# Designing a nanobody against a plant C2 domain protein

The target, a C2 domain-containing protein from flowering plants (Mesangiospermae): MPGTTYRCFSCLRVVSLVPLQLATAQGYAHRVKIEPSSLQYAILRHRRSASPTSVLQAMVPEMLGLLKVKVQRGFNLAVRDFWSSDPYVIVKMGKQKLKTRVVRRNTNPVWNEELTLSVEDPNLPVRLEVFDKDTFSLDDPMGRAEFDIRMLVEAVKMKLEGLPNGTIITTVTPCRKNCLAEVSRVYWSDGEVFQDLILRLRDVERGEVELKLRWVSTQSSRDL

The starting binder, a 120-residue nanobody: EVQLVESGGGLVQPGGSLRLSCTTSTSLFSEYTMGWYRQAPGKQRELVASIFSSGRARYADSMKGRFTISRDNARNTVFLEMNNLTTEDTAVYYCNAYRGPWSPDDYDYWGQGTQVTVSS

Folding the sequences together gives this model.
């Protein structure tokens, strides 16, 4: 149904996992499906009656770090022009709005473009919109998605070291309430934490977008 | 390093069928997203089909209904079954393996390609 809004990160059944060897090494464990009220869902439900997240944010310094969003490629994006489309991607978080270049006449575009967001509140969703560039009118929407970065930030907080590159720290599973088309993996490589996302676009008849996230700590960022 | 070896290409008449296979050297095959791409003379390489580690397949619109991708994790092999071939399907077909973000050097692996020629 065109125009139907879908909330992508409020799924009750999404629970992160920490591999056993990581849990024992760091004394931290997080089980998938231990509770039907996932931490993310429980927090969102209670926020409407009291804003405890706002109080906690007021006690935290302004910036946690940088989120590098690599917009890798699109797959079978919707057609908005004759036979094809000229897609580009807008990424928003809070007041920030960034966009990729336009890829001409291609419904399977490869952008491989890295966009940088400053993160103050890791609980804010990152929103993604795909548009068809139109020369003479408003650009046509080609779908949208959103995701959160809580699992990425939690993995960074673990301060893991000395692991084999590509070690999977946790995963986020596709469900009806999120935009994931495949399992999203949070992993460690050479001192950095990454997350792969394949997002199914909403409010459109078809299309997926592939992203790679990377967290960058700064000297001015709060200790996580 | 992952090595990919395609086979099954050849000459076929229009309307015919062909099955490509791609075998990999890695014991980590089940973790990879496997894909088939093709490149016709004078054209850019294009996606034909992918199959995720979960078994979910994606097809470019032009191949929908004619081509089937499948994988056999026990044999470290991915297949592309192509039916109702036309002369426009003539191309070199490449096997691709992608595991995600190991490092830039391990991002994508490509085979040498196998020629498919559709001609009467």
């Amino acid at each position: 149904m065109p125009g139907t809004t879908y909330r992508c990160f409020s799924c009750l059944r999404v629970v992160s996992l920490v591999p056993l060897q990581l849990a024992t090494a760091q004394g931290y464990a997080h089980r998938v499906k231990i509770e039907p009220s996932s931490l993310q869902y429980a927090i969102l439900r209670h926020r409407r009656s009291a804003s405890p997240t706002s109080v906690l944010q007021a006690m935290v310094p302004e910036m946690l770090g940088l989120l590098k969003v690599k917009v890798q490629r699109g797959f079978n994006l919707a057609v908005r022009d004759f036979w094809s489309s000229d897609p580009y991607v807008i990424v928003k978080m809070g007041k920030q709005k960034l966009k990729t270049r336009v890829v001409r006449r291609n419904t399977n575009p490869v952008w491989n473009e890295e966009l940088t967001l400053s993160v103050e509140d890791p609980n804010l969703p990152v929103r993604l919109e795909v548009f068809d560039k139109d020369t003479f009118s408003l650009d046509d929407p080609m779908g949208r998605a959103e995701f959160d970065i809580r699992m990425l930030v939690e993995a960074v907080k673990m301060k893991l070291e000395g692991l084999p590159n590509g070690t999977i720290i946790t995963t986020v599973t596709p469900c009806r309430k999120n935009c994931l088309a495949e399992v999203s993996r949070v992993y460690w490589s050479d001192g950095e934490v990454f997350q792969d996302l394949i997002l199914r676009l909403r409010d459109v008849e078809r299309g997926e977008v592939e992203l790679k996230l990377r967290w960058v700590s700064t000297q001015s960022s709060r200790d996580l | 390093e992952v090595q990919l070896v395609e086979s099954g290409g050849g000459l076929v008449q229009p309307g015919g069928s062909l099955r490509l296979s791609c075998t990999t050297s890695t014991s980590l095959f089940s973790e990879y997203t496997m894909g088939w791409y093709r490149q016709a003379p004078g054209k850019q390489r294009e996606l034909v089909a992918s199959i995720f580690s979960s078994g979910r397949a994606r097809y470019a619109d032009s191949m929908k209904g004619r081509f089937t991708i499948s994988r056999d994790n026990a044999r470290n092999t991915v297949f592309l079954e192509m039916n109702n071939l036309t002369t426009e399907d003539t191309a070199v077909y490449y096997c691709n393996a992608y595991r995600g973000p190991w490092s830039p050097d391990d991002y994508d692996y490509w085979g040498q390609g196998t020629q498919v020629t559709v001609s009467s």

The site spans target strands carrying K70, R73, F75, R185, Y187, I198, E208, E210 and K212, and loops carrying N76, N165, E182 and R206. Numbering runs sequentially along each chain, not by an antibody scheme.

All structures here are predicted, and every verdict on binding is computed from them rather than measured. Each round mutates the template, meaning the best design so far, and is judged against it.

## Round 1: E31R

Problem: Binder E31, in CDR1, only grazes target R185. What does reversing its charge do?

Solution: The mutation is computed to be unfavorable, and the template stays. No reliable binding arrangement emerges, so we have no new contacts to read. A positive charge may be unwelcome beside R185.

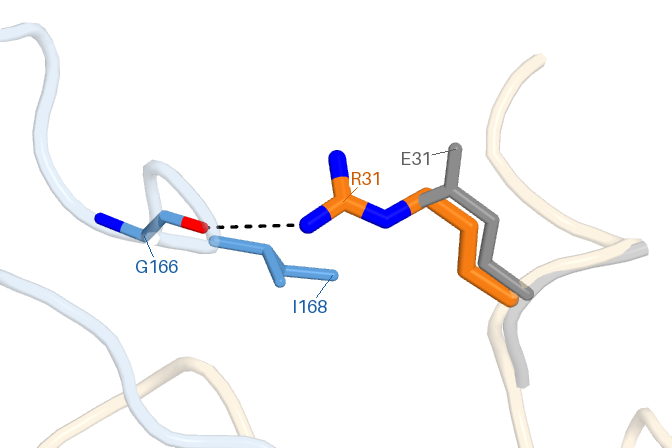
E31R near target G166 and I168, with the old side chain gray, the new one orange and target residues blue. Each close-up shows one of several predicted models, with close polar atoms joined by dashes; the text counts only contacts that most of the models share.

## Round 2: R99G

Problem: Binder R99, in CDR3, makes no lasting contact with the target. Does removing its side chain matter?

Solution: The change is computed to be favorable, and R99G enters the template. The G99 backbone hydrogen-bonds to target R185. Binder Y98 now rests on target E210 and L47 on N108, while binder P101 trades target D196 for G166. Shedding a bulky cation probably lets the loop settle near R185.

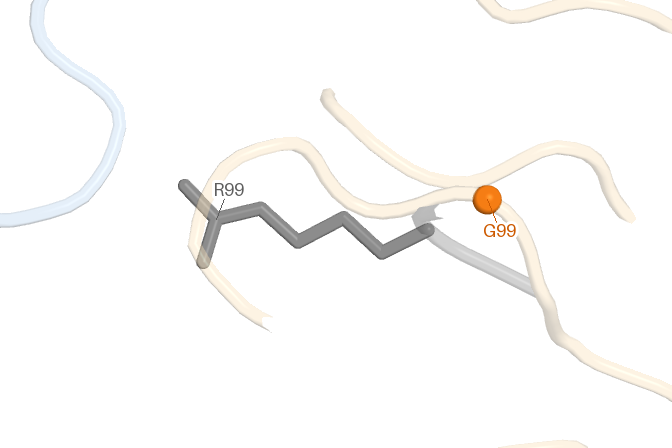
R99G, with the old binder superimposed on the new pose and no target residue near enough to draw.

## Round 3: R56D

Problem: Binder R56, in CDR2, lies against target E182 and forms salt bridges with E182 and E208. How does aspartate fare here?

Solution: It is computed to be strongly unfavorable, and R56 stays. The complex cannot be placed with confidence. Aspartate would presumably exchange two attractions for repulsion.

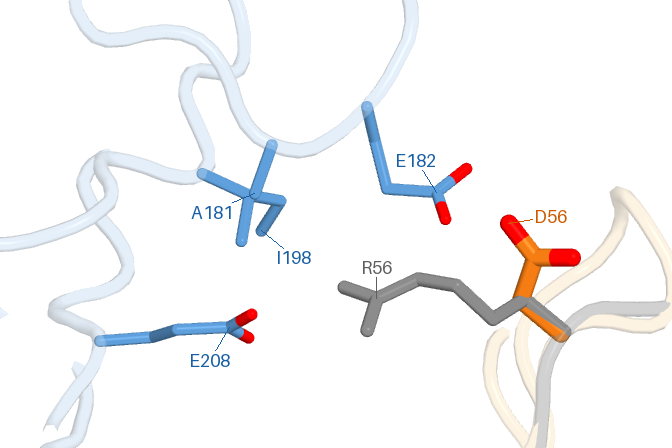
R56D, with the variant superimposed on the earlier pose, near target A181, E182, I198 and E208.

## Round 4: R56K + D108Y

Problem: Binder R56 bridges target E182 and E208. Binder D108, in CDR3, pairs with target R73 and hydrogen-bonds to N112. What happens with lysine and tyrosine in their places?

Solution: Together they are computed to be very unfavorable, yield no trustworthy pose and are dropped. Lysine keeps the charge but lacks arginine's broad hydrogen-bonding head, and tyrosine cannot form a salt bridge. Either could be responsible.

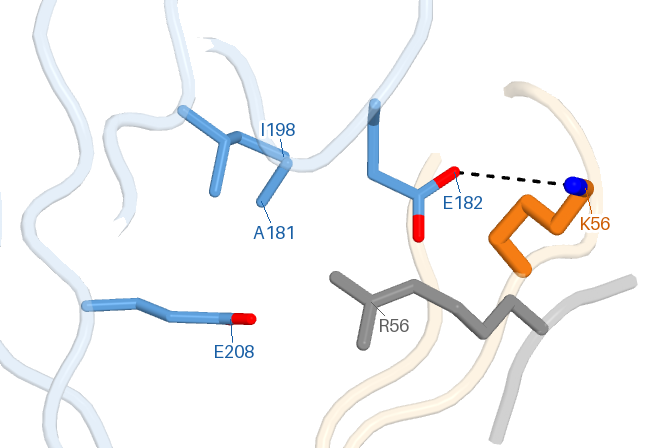
R56K near target A181, E182, I198 and E208.

## Round 5: Y98L + G99T

Problem: In CDR3, binder Y98 packs against target R73 and E210 and hydrogen-bonds to E210, while the G99 backbone bonds to target R185. How do leucine and threonine compare?

Solution: The pair is computed to be strongly unfavorable and is set aside. The binding arrangement becomes uncertain. Leucine lacks the ring and hydroxyl, and threonine may restrict the backbone, but we cannot separate their effects.

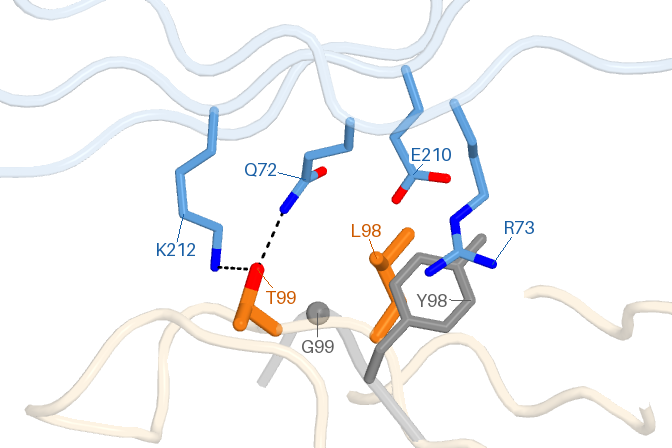
Y98L + G99T near target Q72, R73, E210 and K212.

## Round 6: Y59M

Problem: Binder Y59, in CDR2, hydrogen-bonds to target N76 through its backbone. What does methionine change?

Solution: The swap is computed to be about neutral, so the template keeps Y59. M59 makes the same backbone bond, which likely explains the tolerance. Two hydrogen bonds vanish at no evident cost: binder W102 to target S189, and binder D108 to target N112.

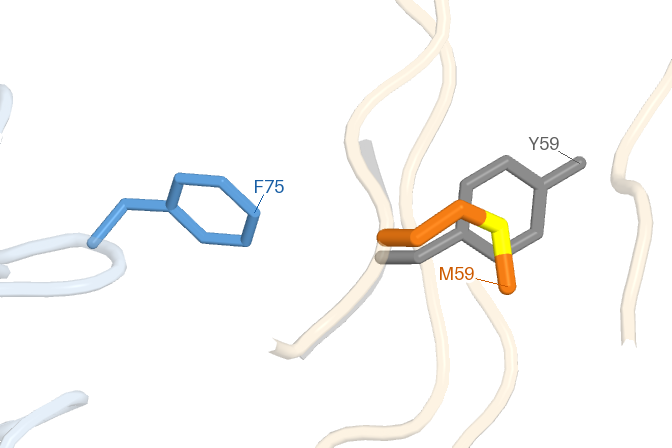
Y59M near target F75.

## Round 7: D108N

Problem: Binder D108 has a salt bridge to target R73 and a hydrogen bond to N112. What follows from a similar shape without the charge?

Solution: Asparagine is computed to be unfavorable, and D108 remains. Binder N108 holds no stable contact. Binder Y98 shifts its hydrogen bond from target E210 to Q72, and binder D61 loses one to target N76. Since the N112 bond was dispensable in round 6, the pairing with R73 is probably what counts.

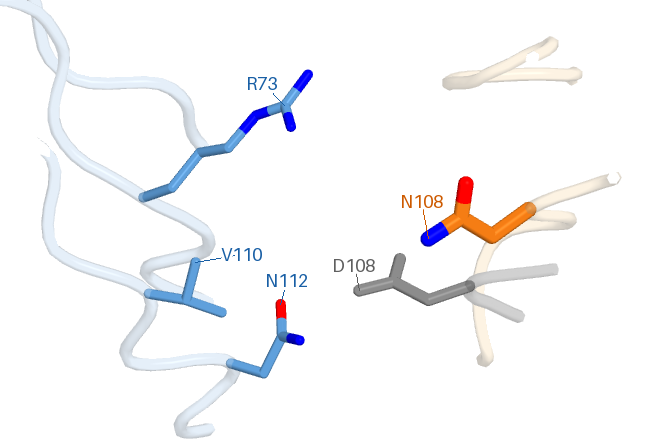
D108N near target R73, V110 and N112.

## Round 8: W102A + Y107N

Problem: In CDR3, binder W102 rests on target N165 and bonds to S189 through its backbone. Binder Y107 has no persistent contact in this template. What comes of replacing both aromatics?

Solution: This pair is computed to be strongly favorable, and both mutations join the template. A102 only brushes target N165 and G166, and N107 makes no lasting contact. Binder D106 now packs against target K70, though it also nears the like-charged E114. Smaller residues may let the loop seat better, but the contacts hardly explain so large a gain, and neither mutation can claim it alone.

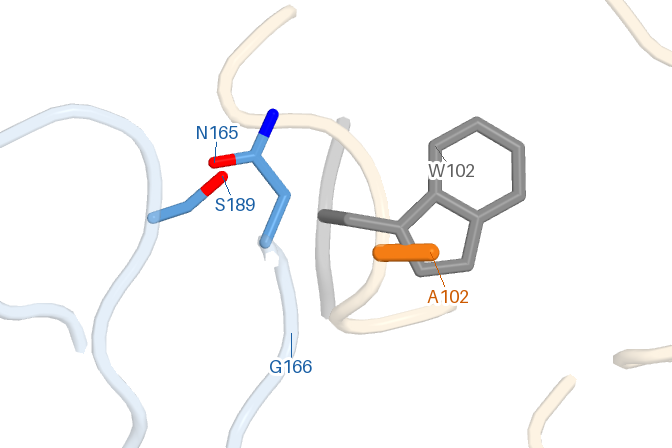
W102A near target N165, G166 and S189.

## Round 9: A102D

Problem: Binder A102 just skims target N165 and G166. What does an acid do at this edge?

Solution: A102D is computed to be unfavorable, so alanine stays. D102 packs against N165, and binder E31 gains a salt bridge to target R185. However, binder P101 leaves R185, and binder N96 loses its hydrogen bond to target R73. A charge with no partner may unsettle the loop.

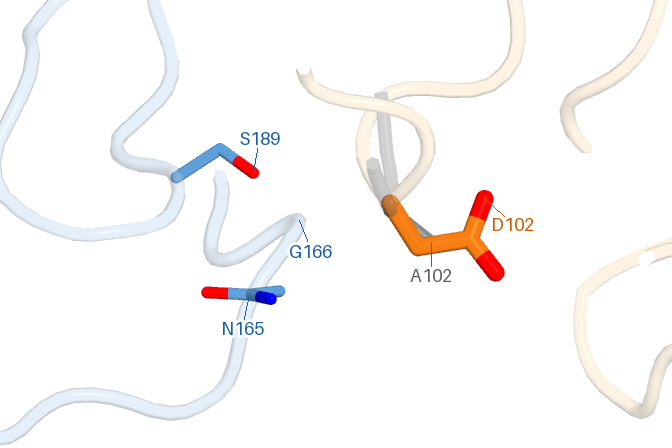
A102D near target N165, G166 and S189.

## Round 10: R58Y

Problem: Binder R58, in CDR2, lies on target F75 and forms salt bridges with E208 and E210. What is the effect of tyrosine?

Solution: The result is computed to be very unfavorable, and R58 is retained. Y58 packs against target F75, N76 and N108 and hydrogen-bonds to N108. Both salt bridges are gone, as are the hydrogen bonds from binder Y59 and D61 to target N76. Extra packing apparently cannot replace charge pairing here.

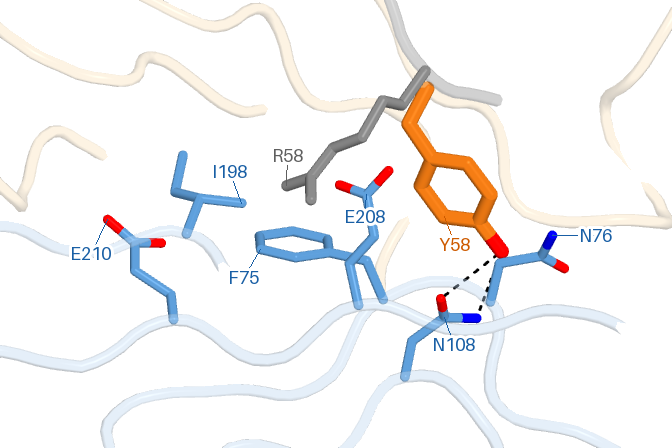
R58Y near target F75, N76, N108, I198, E208 and E210.

## Round 11: S53N

Problem: Binder S53, in CDR2, makes only glancing contact with target R185. Does a longer polar side chain make a difference?

Solution: Predicted binding is essentially unchanged, and the template keeps serine. N53 touches R185 just as lightly, suggesting that neither residue contributes much.

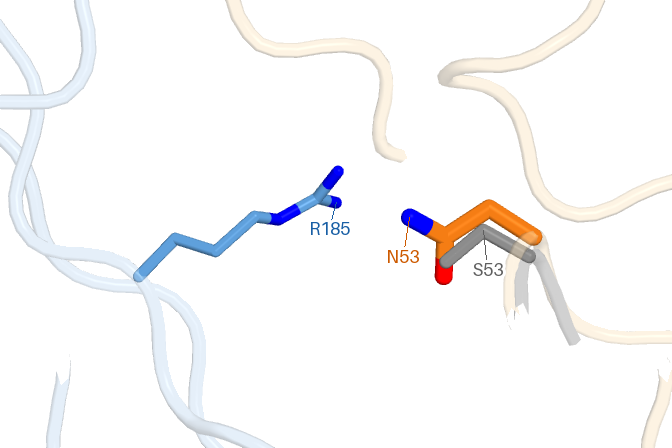
S53N near target R185.

## Round 12: E31R + A102E

Problem: In this template, the backbone of binder E31 hydrogen-bonds to target R185, and binder A102 grazes N165 and G166. How do these two charge changes play out?

Solution: The combination is computed to be unfavorable and is discarded. R31 keeps the backbone bond, packs against target I168 and bonds to the G166 backbone, but puts its charge near R185. E102 finds no stable partner. Hydrogen bonds form elsewhere, yet binder G99 and P101 lose R185, and binder N96 loses target R73. Rounds 1 and 9 suggest that either mutation could contribute.

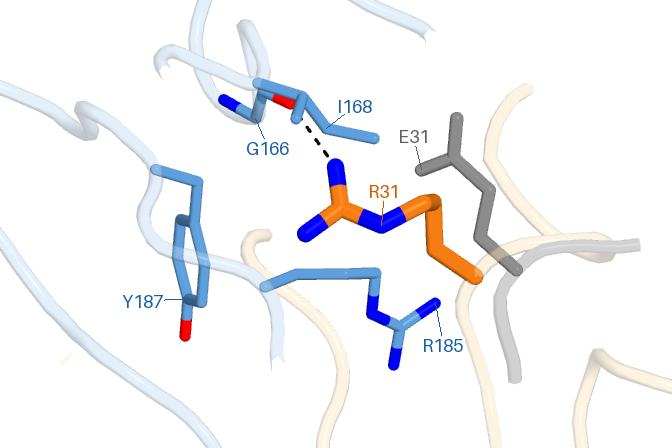
E31R near target G166, I168, R185 and Y187.

## Round 13: S54G + G100Y

Problem: Binder S54, in CDR2, hydrogen-bonds to target E182. Binder G100, in CDR3, scarcely reaches target K212. What if one side chain is removed and another added?

Solution: The exchange is computed to be unfavorable, leaving the template unchanged. Y100 packs against target G166, I168, R185 and Y187 and bonds to the G166 backbone. G54 loses hold of E182, and binder N96 again loses target R73. The cost could come from the missing serine, a displaced CDR3, or both.

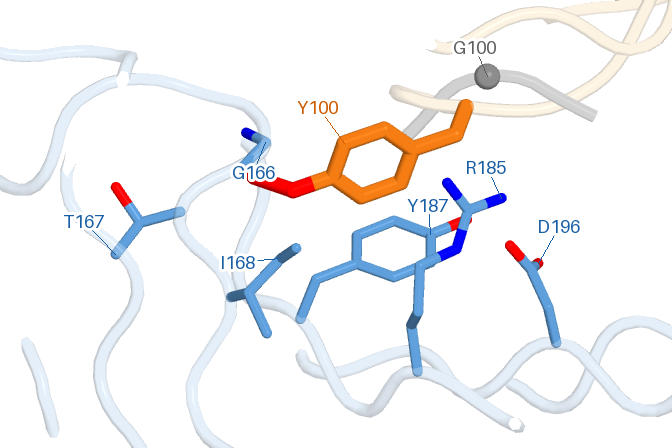
G100Y near target G166, T167, I168, R185, Y187 and D196.

## Round 14: Y98R + A102W

Problem: Binder Y98 lies against target R73 and E210 and hydrogen-bonds to E210, while binder A102 brushes N165 and G166. What do arginine and a returning tryptophan bring?

Solution: These mutations are computed to be unfavorable together, and neither is kept. R98 forms a salt bridge with E210 but presses against the like-charged R73. W102 merely grazes G166. Binder L47, N96 and G99 lose their contacts with target N108, R73 and R185, respectively. Repulsion at 98 and bulk at 102 are both plausible causes.

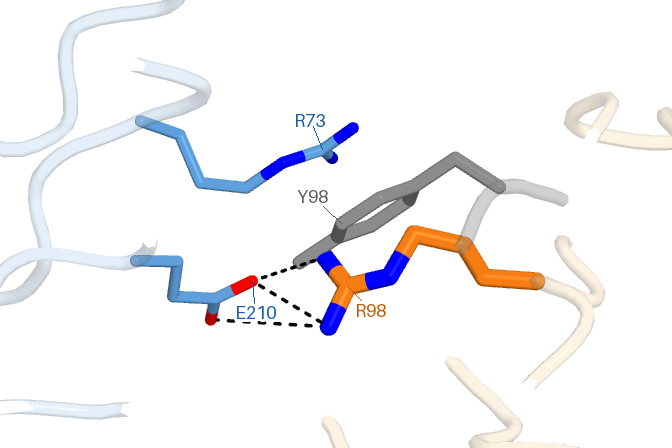
Y98R near target R73 and E210.

## Round 15: G100I

Problem: Binder G100 sits at the fringe of target K212. What does a branched hydrophobic side chain do here?

Solution: Isoleucine is computed to be unfavorable, so glycine stays. I100 packs against target R185 and Y187, and binder E31 pairs with R185. Meanwhile, binder P101 loses R185 and binder N96 loses target R73. As with tyrosine, bulk at 100 may gain local contacts while shifting the rest of the loop.

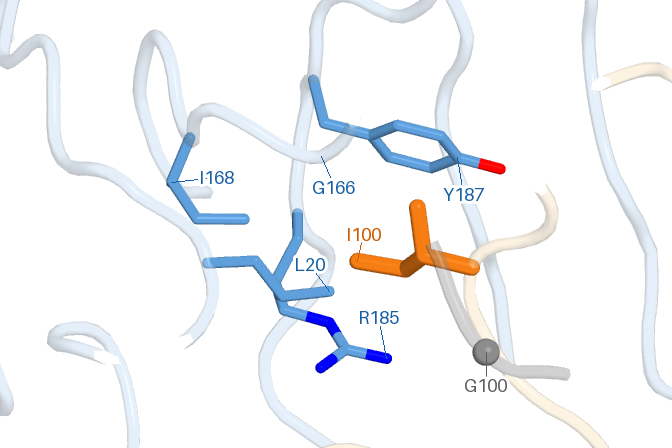
G100I near target L20, G166, I168, R185 and Y187.

## Round 16: R56Y

Problem: Binder R56 lies on target E182 and pairs with E182 and E208, but is also close to the positive R200. How does a neutral aromatic compare?

Solution: Tyrosine is computed to be strongly unfavorable, and arginine remains. Y56 still packs against E182 but makes neither salt bridge. Binder G100 gains a backbone bond to target K212, while G99 and P101 lose target R185. The two bridges evidently outweigh any repulsion from R200.

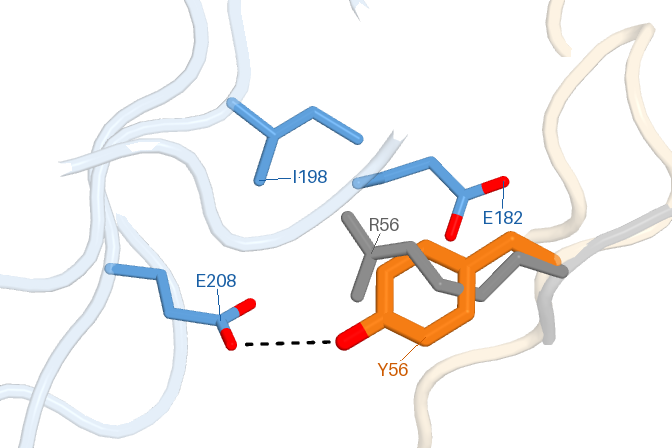
R56Y, with the old binder superimposed on the new pose, near target E182, I198 and E208.

## Round 17: F52L

Problem: Binder F52, in CDR2, packs against target E182 and I198. What happens with leucine?

Solution: F52L is computed to be favorable and enters the template. L52 keeps both contacts, and binder D106 now packs against target K212. Two like-charge encounters disappear, binder R56 with target R200 and binder D106 with target E114, although binder D61 loses a hydrogen bond to target N76. The smaller side chain may allow a more comfortable fit.

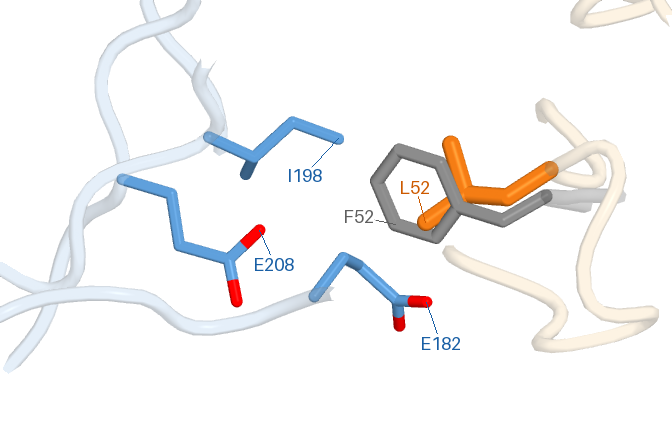
F52L near target E182, I198 and E208.

## The final design: F52L + R99G + W102A + Y107N

The best design is computed to be far more favorable than the start, with a confidently predicted interface.

Its sequence: EVQLVESGGGLVQPGGSLRLSCTTSTSLFSEYTMGWYRQAPGKQRELVASILSSGRARYADSMKGRFTISRDNARNTVFLEMNNLTTEDTAVYYCNAYGGPASPDDNDYWGQGTQVTVSS

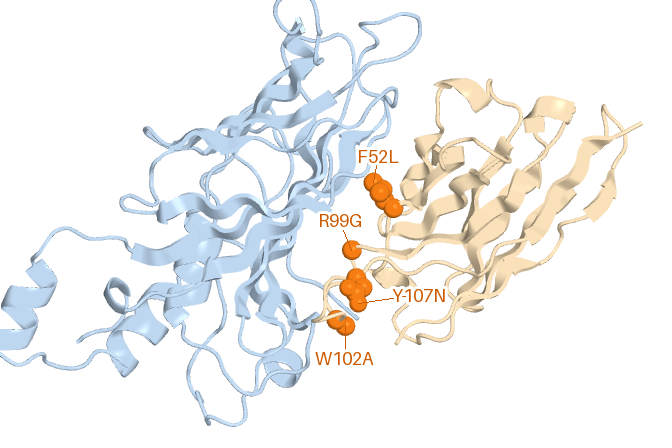
The whole final complex, with the target pale blue, the binder pale orange and side chains that differ from the start as orange spheres.

## What this target wants from a binder

The predictions favor arginines at binder positions 56 and 58, facing target E182, E208 and E210. Tyrosine at either position, or aspartate at 56, is heavily penalized. Nearby, leucine at 52 is preferred to phenylalanine against target I198, and binder S54 hydrogen-bonds to E182.

The target's basic residues are met by binder acids: D108 with R73, D106 with K70 and K212, and framework D61 with R206. Of these, only D108 is tested, and its charge appears to matter. Binder Y37, N96 and Y98 also engage R73, with the neutral Y98 reaching E210 as well. Framework L47 covers target F75 and N108, and Q44 bonds to the backbone of target R105.

In CDR3, the predictions favor glycines at 99 and 100, with P101 resting on target G166, R185 and Y187, and alanine at 102 together with asparagine at 107. Positions 53 and 59 tolerate the one substitution tried at each. The predictions argue against arginine at 31, bulk at 100, an acid at 102, and extra packing gained at the expense of the central salt bridges.